# Fitting an antibody to an acidic HMA domain

How does an antibody grip a surface where greasy side chains sit among acidic ones? This site, on an HMA domain-containing protein from Bacteroidota, spans several strands, a helix and some acidic loops. Covering the nonpolar parts also means pushing water away from nearby charges and backbone groups, which then need new partners.

The target sequence: MTPIIEIFQTNVDSESIAQTILTEINNLFPELVVNFDLEDCDRILRLVTPSYDFVPKVSAILVDSGYQCEVLPDDISY

The starting antibody Fv: VH: EVQLVQSGAEVKKPGASVKVSCKASGYTFTEDSMYWVRQAPGQGLEWIGEIVPYNGYTNFNEKFKSRATLTVDTSTSTAYLELSSLRSEDTAVYYCARGFYFEYWGQGTLVTVSS VL: DIQMTQSPSSLSASVGDRVTITCKASQNVYNYLAWFQQKPGKAPKGLIYSATTLESGVPSRFSGSGSGTDFTLTISSLQPEDFATYYCQQSRNLPITFGQGTKVEIK

Structure prediction before any mutation:
Amino acid sequence: MTPIIEIFQTNVDSESIAQTILTEINNLFPELVVNFDLEDCDRILRLVTPSYDFVPKVSAILVDSGYQCEVLPDDISY
Amino acid sequence: EVQLVQSGAEVKKPGASVKVSCKASGYTFTEDSMYWVRQAPGQGLEWIGEIVPYNGYTNFNEKFKSRATLTVDTSTSTAYLELSSLRSEDTAVYYCARGFYFEYWGQGTLVTVSS
Amino acid sequence: DIQMTQSPSSLSASVGDRVTITCKASQNVYNYLAWFQQKPGKAPKGLIYSATTLESGVPSRFSGSGSGTDFTLTISSLQPEDFATYYCQQSRNLPITFGQGTKVEIK
């Protein structure tokens, strides 16, 4: 299987909130590899996933917790 | 300022193992991922794998998965690549890099494998 | 694995020339494409990420274009310090892969 990399823009701006979100994602989906880059102005979340099916599930975790989460290839990097 | 400082050059015999270190400073080590890339003399760049420091999760190029081990020591902000069962074709400069866009690179570590 | 194929493998050009290097991916990588410069004995240096975005501190004579499978790095007016090897990289799928490189020599 060829894992895919997806990058999300978020508004997560706290290391403690980021670690809480990462822990929740890893508990629910232990096969995913995720981390934040909070120094980036877009507060980027990087996801390595075996399937595109996980992309909306990961974004839903952030949105349901009250944070913004948008897949970046359509919107930004410019 | 972000800095990645790697351990010094190594000379190894076939069948041995090598462990390269990459000490990070100037950022929150548990954020981001650490990448390992190698370059054989006169050749291009080859991605070996990556590690996420906060939980130790890894992804590997399948070519290296059976022989490569990636670890971190968060107390010293240091990442390690260990490559076992070395062959002459493993002779290369080994780089650590970080940033989701590979913004920061270590200086490289030459590993020479010769009988 | 996604194969990244660069053209040409090498070129010679004069200071002031416009240089174009192409990179083709064996499948759609969207805009998950970066360009790196490497001088002899040095680590690679990022030039462009997300196909078109210049890294901080990179001269404006460098530009990237393309999306999907076909990408171009352009140096609008070649300078002596641009003598180097250039690599494209896709980061859409694991393993992350690089093109074979394009060596730019100054006449």

Every structure and binding outcome here is a computational prediction, not a measurement. Antibody residues carry H: or L: for the heavy or light chain, target residues have no prefix, and numbering is sequential along each chain. Each design is compared with the parent sequence, meaning the best one so far.

## 1. CDR-H1 and CDR-H3

Quick sanity check on H:D32→S with H:F100→Y: gain, loss, or wash? A large predicted loss.

In the parent sequence, H:D32 hydrogen-bonds through its backbone to N35 and F36, while H:F100 lies against N35, F36, D37, I44 and R46. Serine removes a negative charge near D37, but tyrosine adds a hydroxyl that may be hard to accommodate. The variant has no reliable pose to show which change matters.

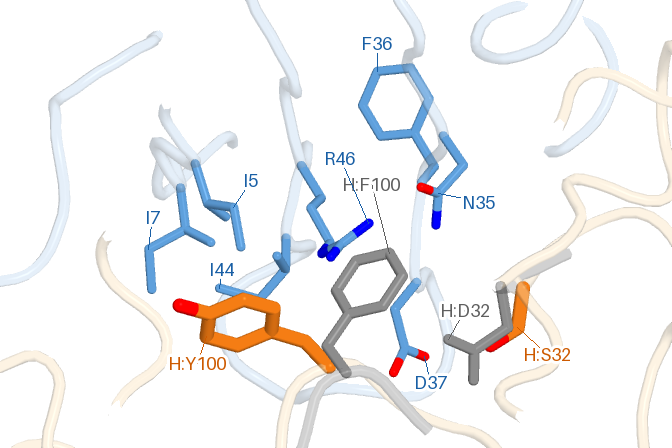
H:F100→Y and H:D32→S near N35, F36, D37 and R46, with old side chains in gray, new ones in orange and target residues in blue. Throughout, dashed lines are the polar contacts of just the one model drawn; the text counts only contacts that most of the models share.

## 2. CDR-H2 and CDR-L2

Gain, loss or no change from H:Y54→L with L:T52→D? The prediction is a heavy loss.

H:Y54 touches L22 and N35 and hydrogen-bonds to N26 and the V34 backbone, bonds that a leucine side chain cannot make. L:T52 has no stable contact, though aspartate there adds negative charge against an acidic target. With no dependable model of the complex, neither mutation can be singled out.

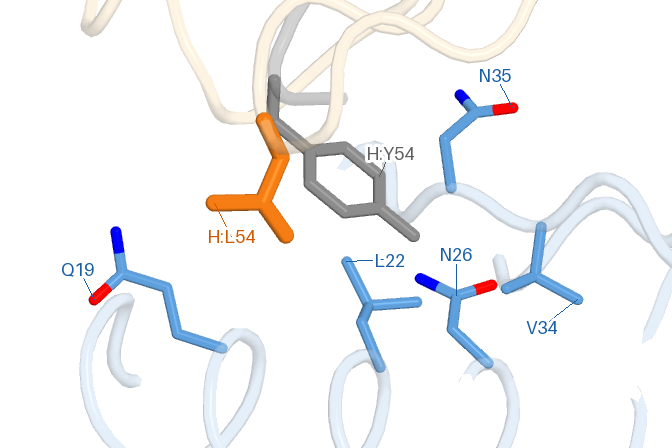
H:Y54→L beside L22, N26, V34 and N35.

## 3. CDR-H1 and CDR-H2

What's the verdict on H:T30→D with H:Y54→F: tighter, looser, or the same? Tighter, as modelled.

H:F54 gives up the tyrosine's hydrogen bonds and rests on Q19 and L22 of the helix, a reasonable home for a nonpolar ring. H:D30 loses threonine's backbone bond to N35 and only grazes Q19. Nearby, H:E31 gains a backbone bond with F36 and H:S33 bonds to N35, so the benefit may come from CDR-H1 resettling along the strand. Both mutations join the parent sequence.

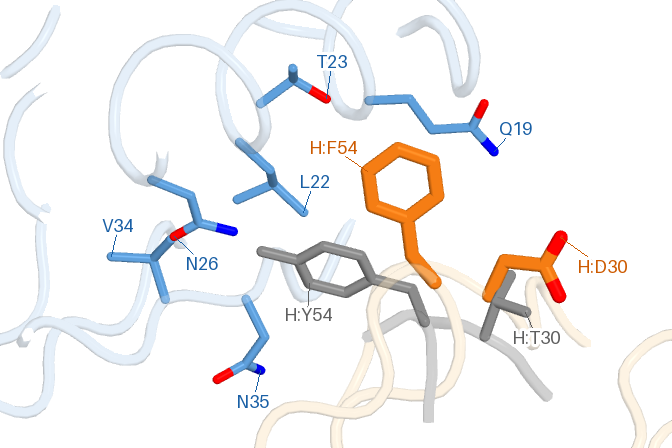
H:Y54→F and H:T30→D with Q19, L22, N26 and N35.

## 4. CDR-H2 and CDR-H3

Is predicted binding preserved with H:V52→I and H:R98→H? No, it falls sharply.

H:V52 sits against N35, where isoleucine's extra carbon might crowd the fit. H:R98 has no consistent target contact at this stage, but histidine largely removes a positive charge. Both explanations are guesses, since the variant finds no convincing pose.

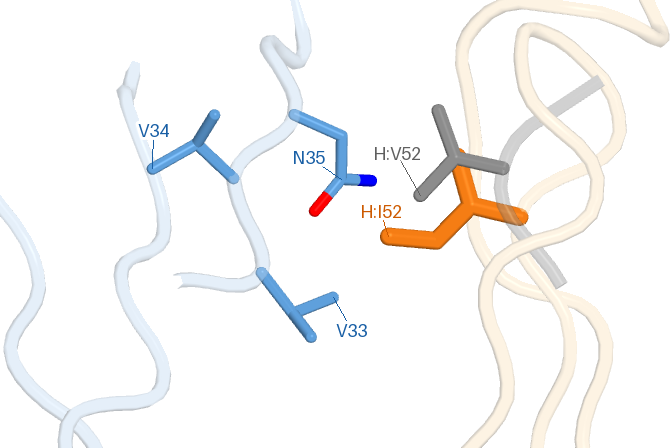
H:V52→I next to V33, V34 and N35.

## 5. CDR-H2 and CDR-L1

True or false: H:F54→Y with L:Y32→F should favor binding? False; the pair is predicted to disfavor it strongly.

One mutation restores a hydroxyl by the helix. The other removes one from L:Y32, which lies on I5 and I7 and hydrogen-bonds to the I7 backbone. No trustworthy pose emerges. The starting design docks with H:Y54, which casts some suspicion on the light-chain change without isolating it.

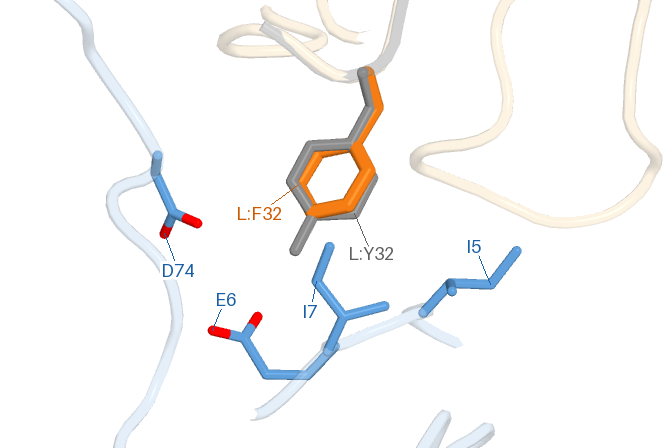
L:Y32→F, laid onto the parent's pose, with I5, E6, I7 and D74.

## 6. CDR-H3 and CDR-L3

Is H:Y101→F with L:N93→D a gain, a loss, or a wash? A large computed loss.

H:Y101 contacts I44, as phenylalanine plausibly could too. L:N93 hydrogen-bonds to the P3 backbone, and if its amide is the donor, aspartate cannot replace it. That remains an inference, because the variant's placement is too uncertain to read.

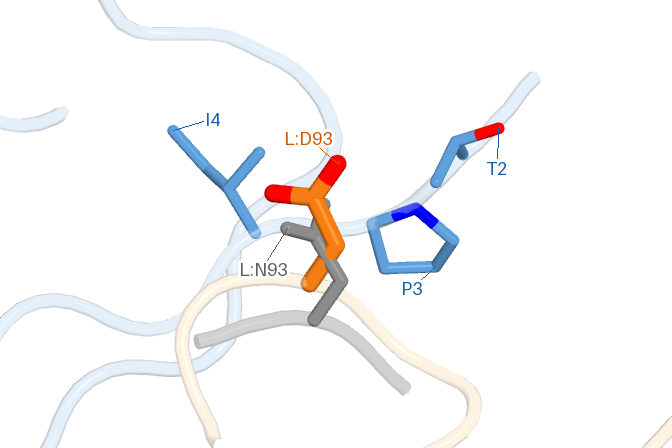
L:N93→D alongside T2, P3 and I4.

## 7. CDR-H2 and CDR-H3

Do H:F54→L and H:F100→W bring a gain, a loss or no change? A predicted gain.

H:L54 keeps the contacts with Q19 and L22, so that spot does not seem to need a ring. It also appears in design 2, whose loss may therefore reflect L:D52 or the different background.

H:F100 touches I5, I7 and R46. Tryptophan keeps I7 and the backbone bond to D37, packs against D37, D40 and I44, and hydrogen-bonds to D40. A broad ring with an NH donor suits this mix of grease and acid. H:R98 also gains a salt bridge to D37, while L:Y32 loses its bond to I7 and H:Y101 leaves I44. Both mutations carry forward, with the credit undivided.

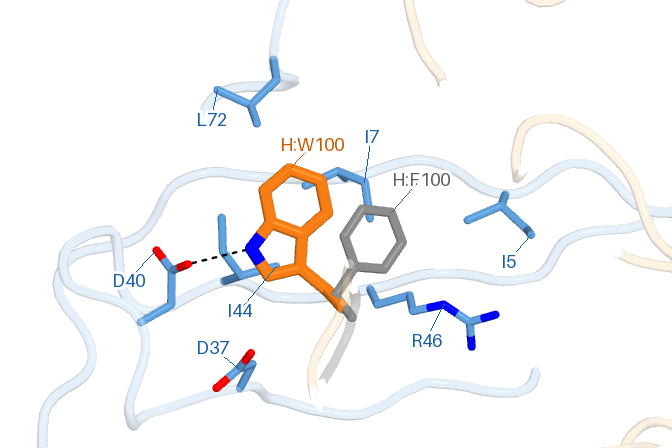
H:F100→W among I7, D37, D40, I44 and L72.

## 8. CDR-H1 and CDR-L1

Tighter, looser, or the same with H:E31→I and L:Y30→G? Tighter, by prediction.

H:E31 hydrogen-bonds to Q19 but holds its charge near E15. Isoleucine removes that likely repulsion and nestles among A18, Q19, L22, F36 and L38, a mostly nonpolar patch, keeping the backbone bond with F36.

L:G30 trades tyrosine's packing on D74 for a faint brush with D74, D75 and I76. Its neighbor L:Y32 packs against I5 and E6 and recovers its bond to I7. Either mutation could contribute, and both enter the parent sequence.

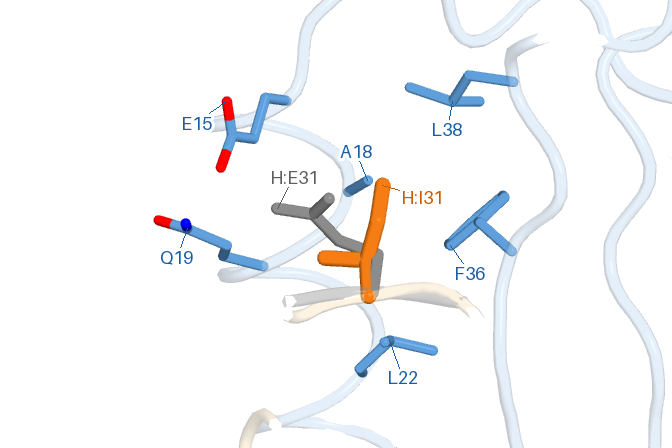
H:E31→I with E15, A18, Q19, L22, F36 and L38.

## 9. CDR-H1 and CDR-L3

Does modelled binding hold up with H:S33→L and L:R92→F? No, it is reduced.

H:L33 reaches R46 but cannot keep serine's hydrogen bond to N35. L:F92 retains the backbone pairing with I5 and the contact with I76, yet loses arginine's other bond to I5 and its salt bridges to E6 and D74. L:Y32 also swaps its I7 bond for one to E6. Extra nonpolar surface seems a poor trade for these polar partners.

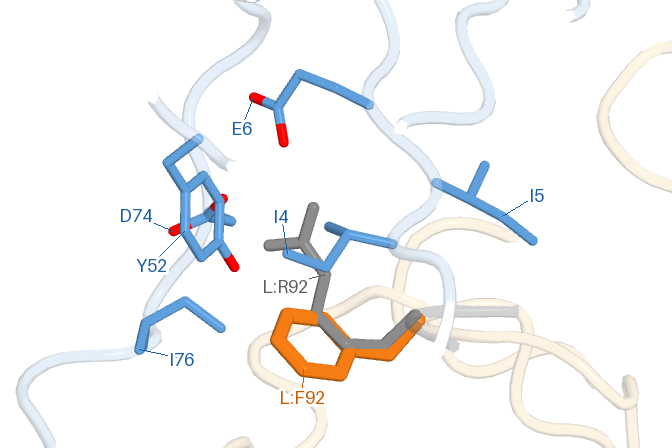
L:R92→F near I5, E6, D74 and I76.

## 10. CDR-H2 and CDR-L3

True or false: H:E50→Y with L:L94→W is expected to help binding? False; it is expected to hurt badly.

H:E50 forms a salt bridge with R46, which tyrosine cannot reproduce. L:L94 pairs with the P3 backbone and fits against P3, I5 and V48, where tryptophan may be too bulky. Either could explain why no credible pose is found.

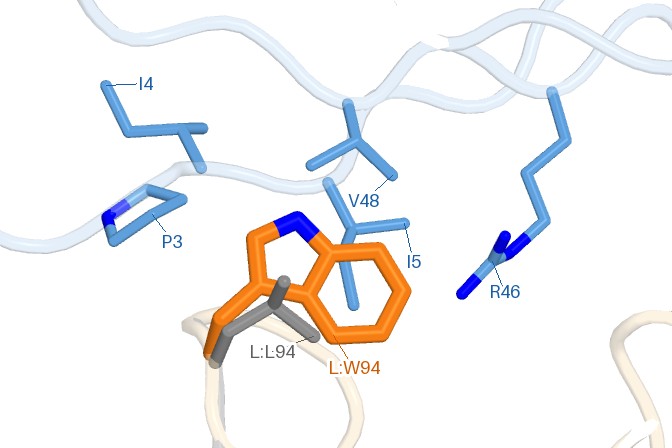
L:L94→W, laid onto the parent's pose, with P3, I5, R46 and V48.

## 11. CDR-H3 and CDR-L1

A quick check on H:R98→Y with L:N31→G: gain, loss, or wash? A predicted loss.

H:Y98 drops the salt bridge to D37 and only skims D37 and E39. L:G31 loses asparagine's hydrogen bonds to the P73 backbone and to D74. The bonds from H:D32 to N35 and H:Y35 to R46 vanish too, so the cost may be spread across both chains.

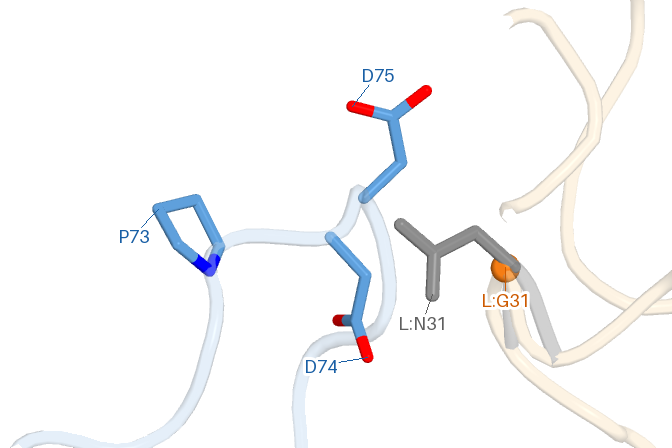
L:N31→G beside P73, D74 and D75.

## 12. CDR-H1 and CDR-L1

Gain, loss or no change from H:I31→E with L:V29→I? A loss, in the model.

Glutamate regains its bond to Q19, but gives up packing on A18, F36 and L38 and returns a negative charge to E15's neighborhood. Neither residue at L:29 makes lasting target contact, so H:31 is the likelier cause, although an indirect effect on CDR-L1 is possible.

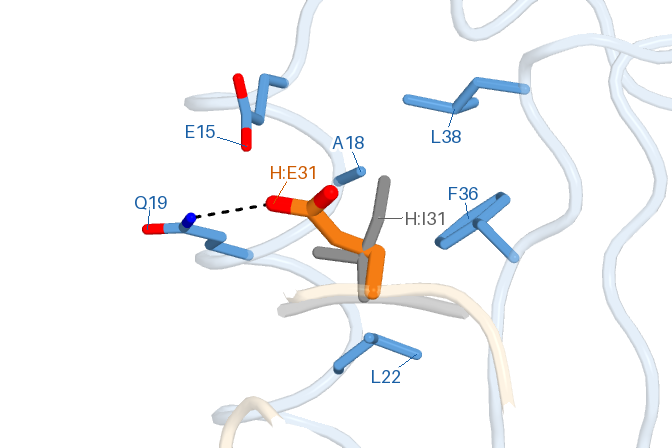
H:I31→E with E15, A18, Q19, F36 and L38.

## 13. CDR-H1

What's the call on H:Y27→F with H:I31→L: tighter, looser, or the same? About the same predicted binding, so the parent sequence stays.

H:F27 loosens tyrosine's contact with E39. H:L31 shifts toward E15, still touching A18 and Q19 and keeping the F36 backbone bond. Either aliphatic side chain appears workable here. The salt bridge from H:R98 to D37 also disappears, suggesting that it is not essential.

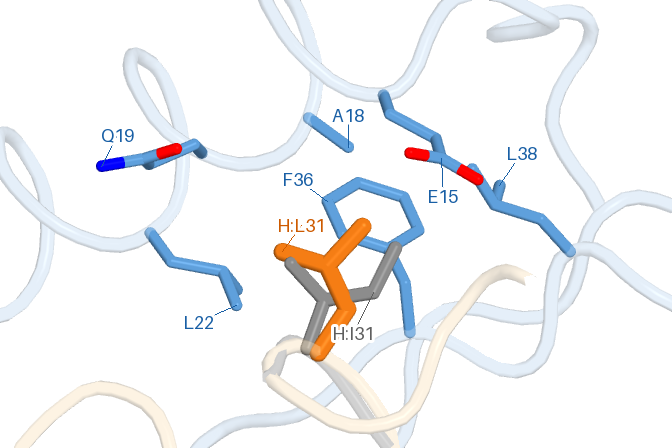
H:I31→L with E15, A18, Q19, L22 and F36.

## 14. CDR-H1 and CDR-L3

Is binding expected to be preserved with H:S33→R and L:L94→I? No, it is predicted to weaken.

L:I94 makes the same contacts as leucine with P3, I5 and V48. H:R33 loses the N35 hydrogen bond and brings positive charge close to R46, while H:W100 loses packing on D37 and D40. Arginine is the likelier culprit: even an acidic target has basic spots.

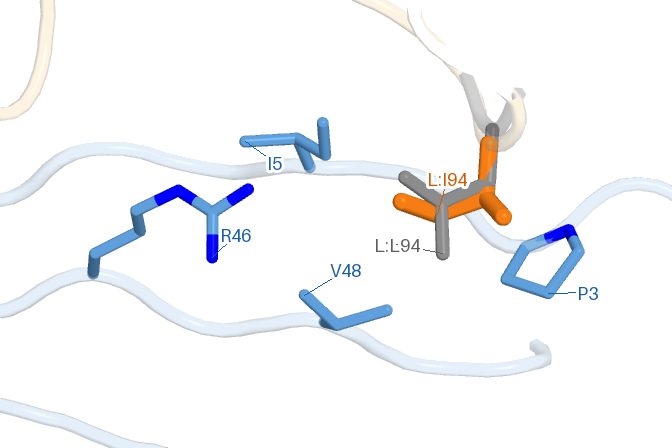
L:L94→I against P3, I5, R46 and V48.

## 15. CDR-H1 and CDR-H3

True or false: H:I31→E with H:W100→G should favor binding? False; the predicted loss is severe.

Glycine removes the ring that spans I7, D37, D40, I44 and L72, and the complex no longer has a well-defined pose. Design 12 still docks with H:E31, so losing tryptophan probably accounts for much of the extra damage.

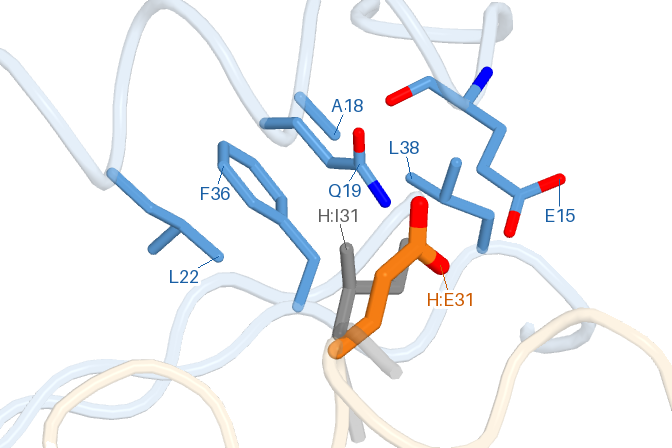
H:I31→E near E15, A18, L22, F36 and L38.

## What this target wants

Design 8 is the best overall, with a confidently modelled interface and far better predicted binding than the start. It carries H:T30→D, H:E31→I, H:Y54→L, H:F100→W and L:Y30→G.

Its sequence: VH: EVQLVQSGAEVKKPGASVKVSCKASGYTFDIDSMYWVRQAPGQGLEWIGEIVPLNGYTNFNEKFKSRATLTVDTSTSTAYLELSSLRSEDTAVYYCARGWYFEYWGQGTLVTVSS VL: DIQMTQSPSSLSASVGDRVTITCKASQNVGNYLAWFQQKPGKAPKGLIYSATTLESGVPSRFSGSGSGTDFTLTISSLQPEDFATYYCQQSRNLPITFGQGTKVEIK

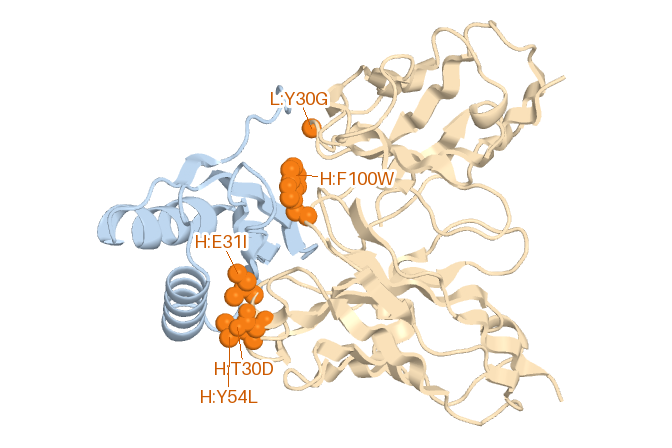
The final complex, with the target in pale blue, the antibody in pale orange and side chains that differ from the start as orange spheres.

Because the mutations come in pairs, preferences at single positions are inferences. The predictions favor tryptophan at H:100, covering I7 and I44 while bonding to D40, an aliphatic residue at H:31 near A18, and a nonpolar one at H:54 against L22. Backbone pairing from H:31 to F36, L:92 to I5 and L:94 to P3 ties the loops to the strands, with a leucine-sized side chain at L:94 and L:Y32 lying over I5 and I7.

They also favor keeping polar partners matched: L:R92 with E6 and D74, H:E50 with R46, a small serine at H:33 with N35, and asparagines at L:31 and L:93 with the target backbone. They argue against acid at H:31 beside E15, positive charge at H:33 beside R46, trading salt bridges for aromatic rings, and stripping the side chain from H:100.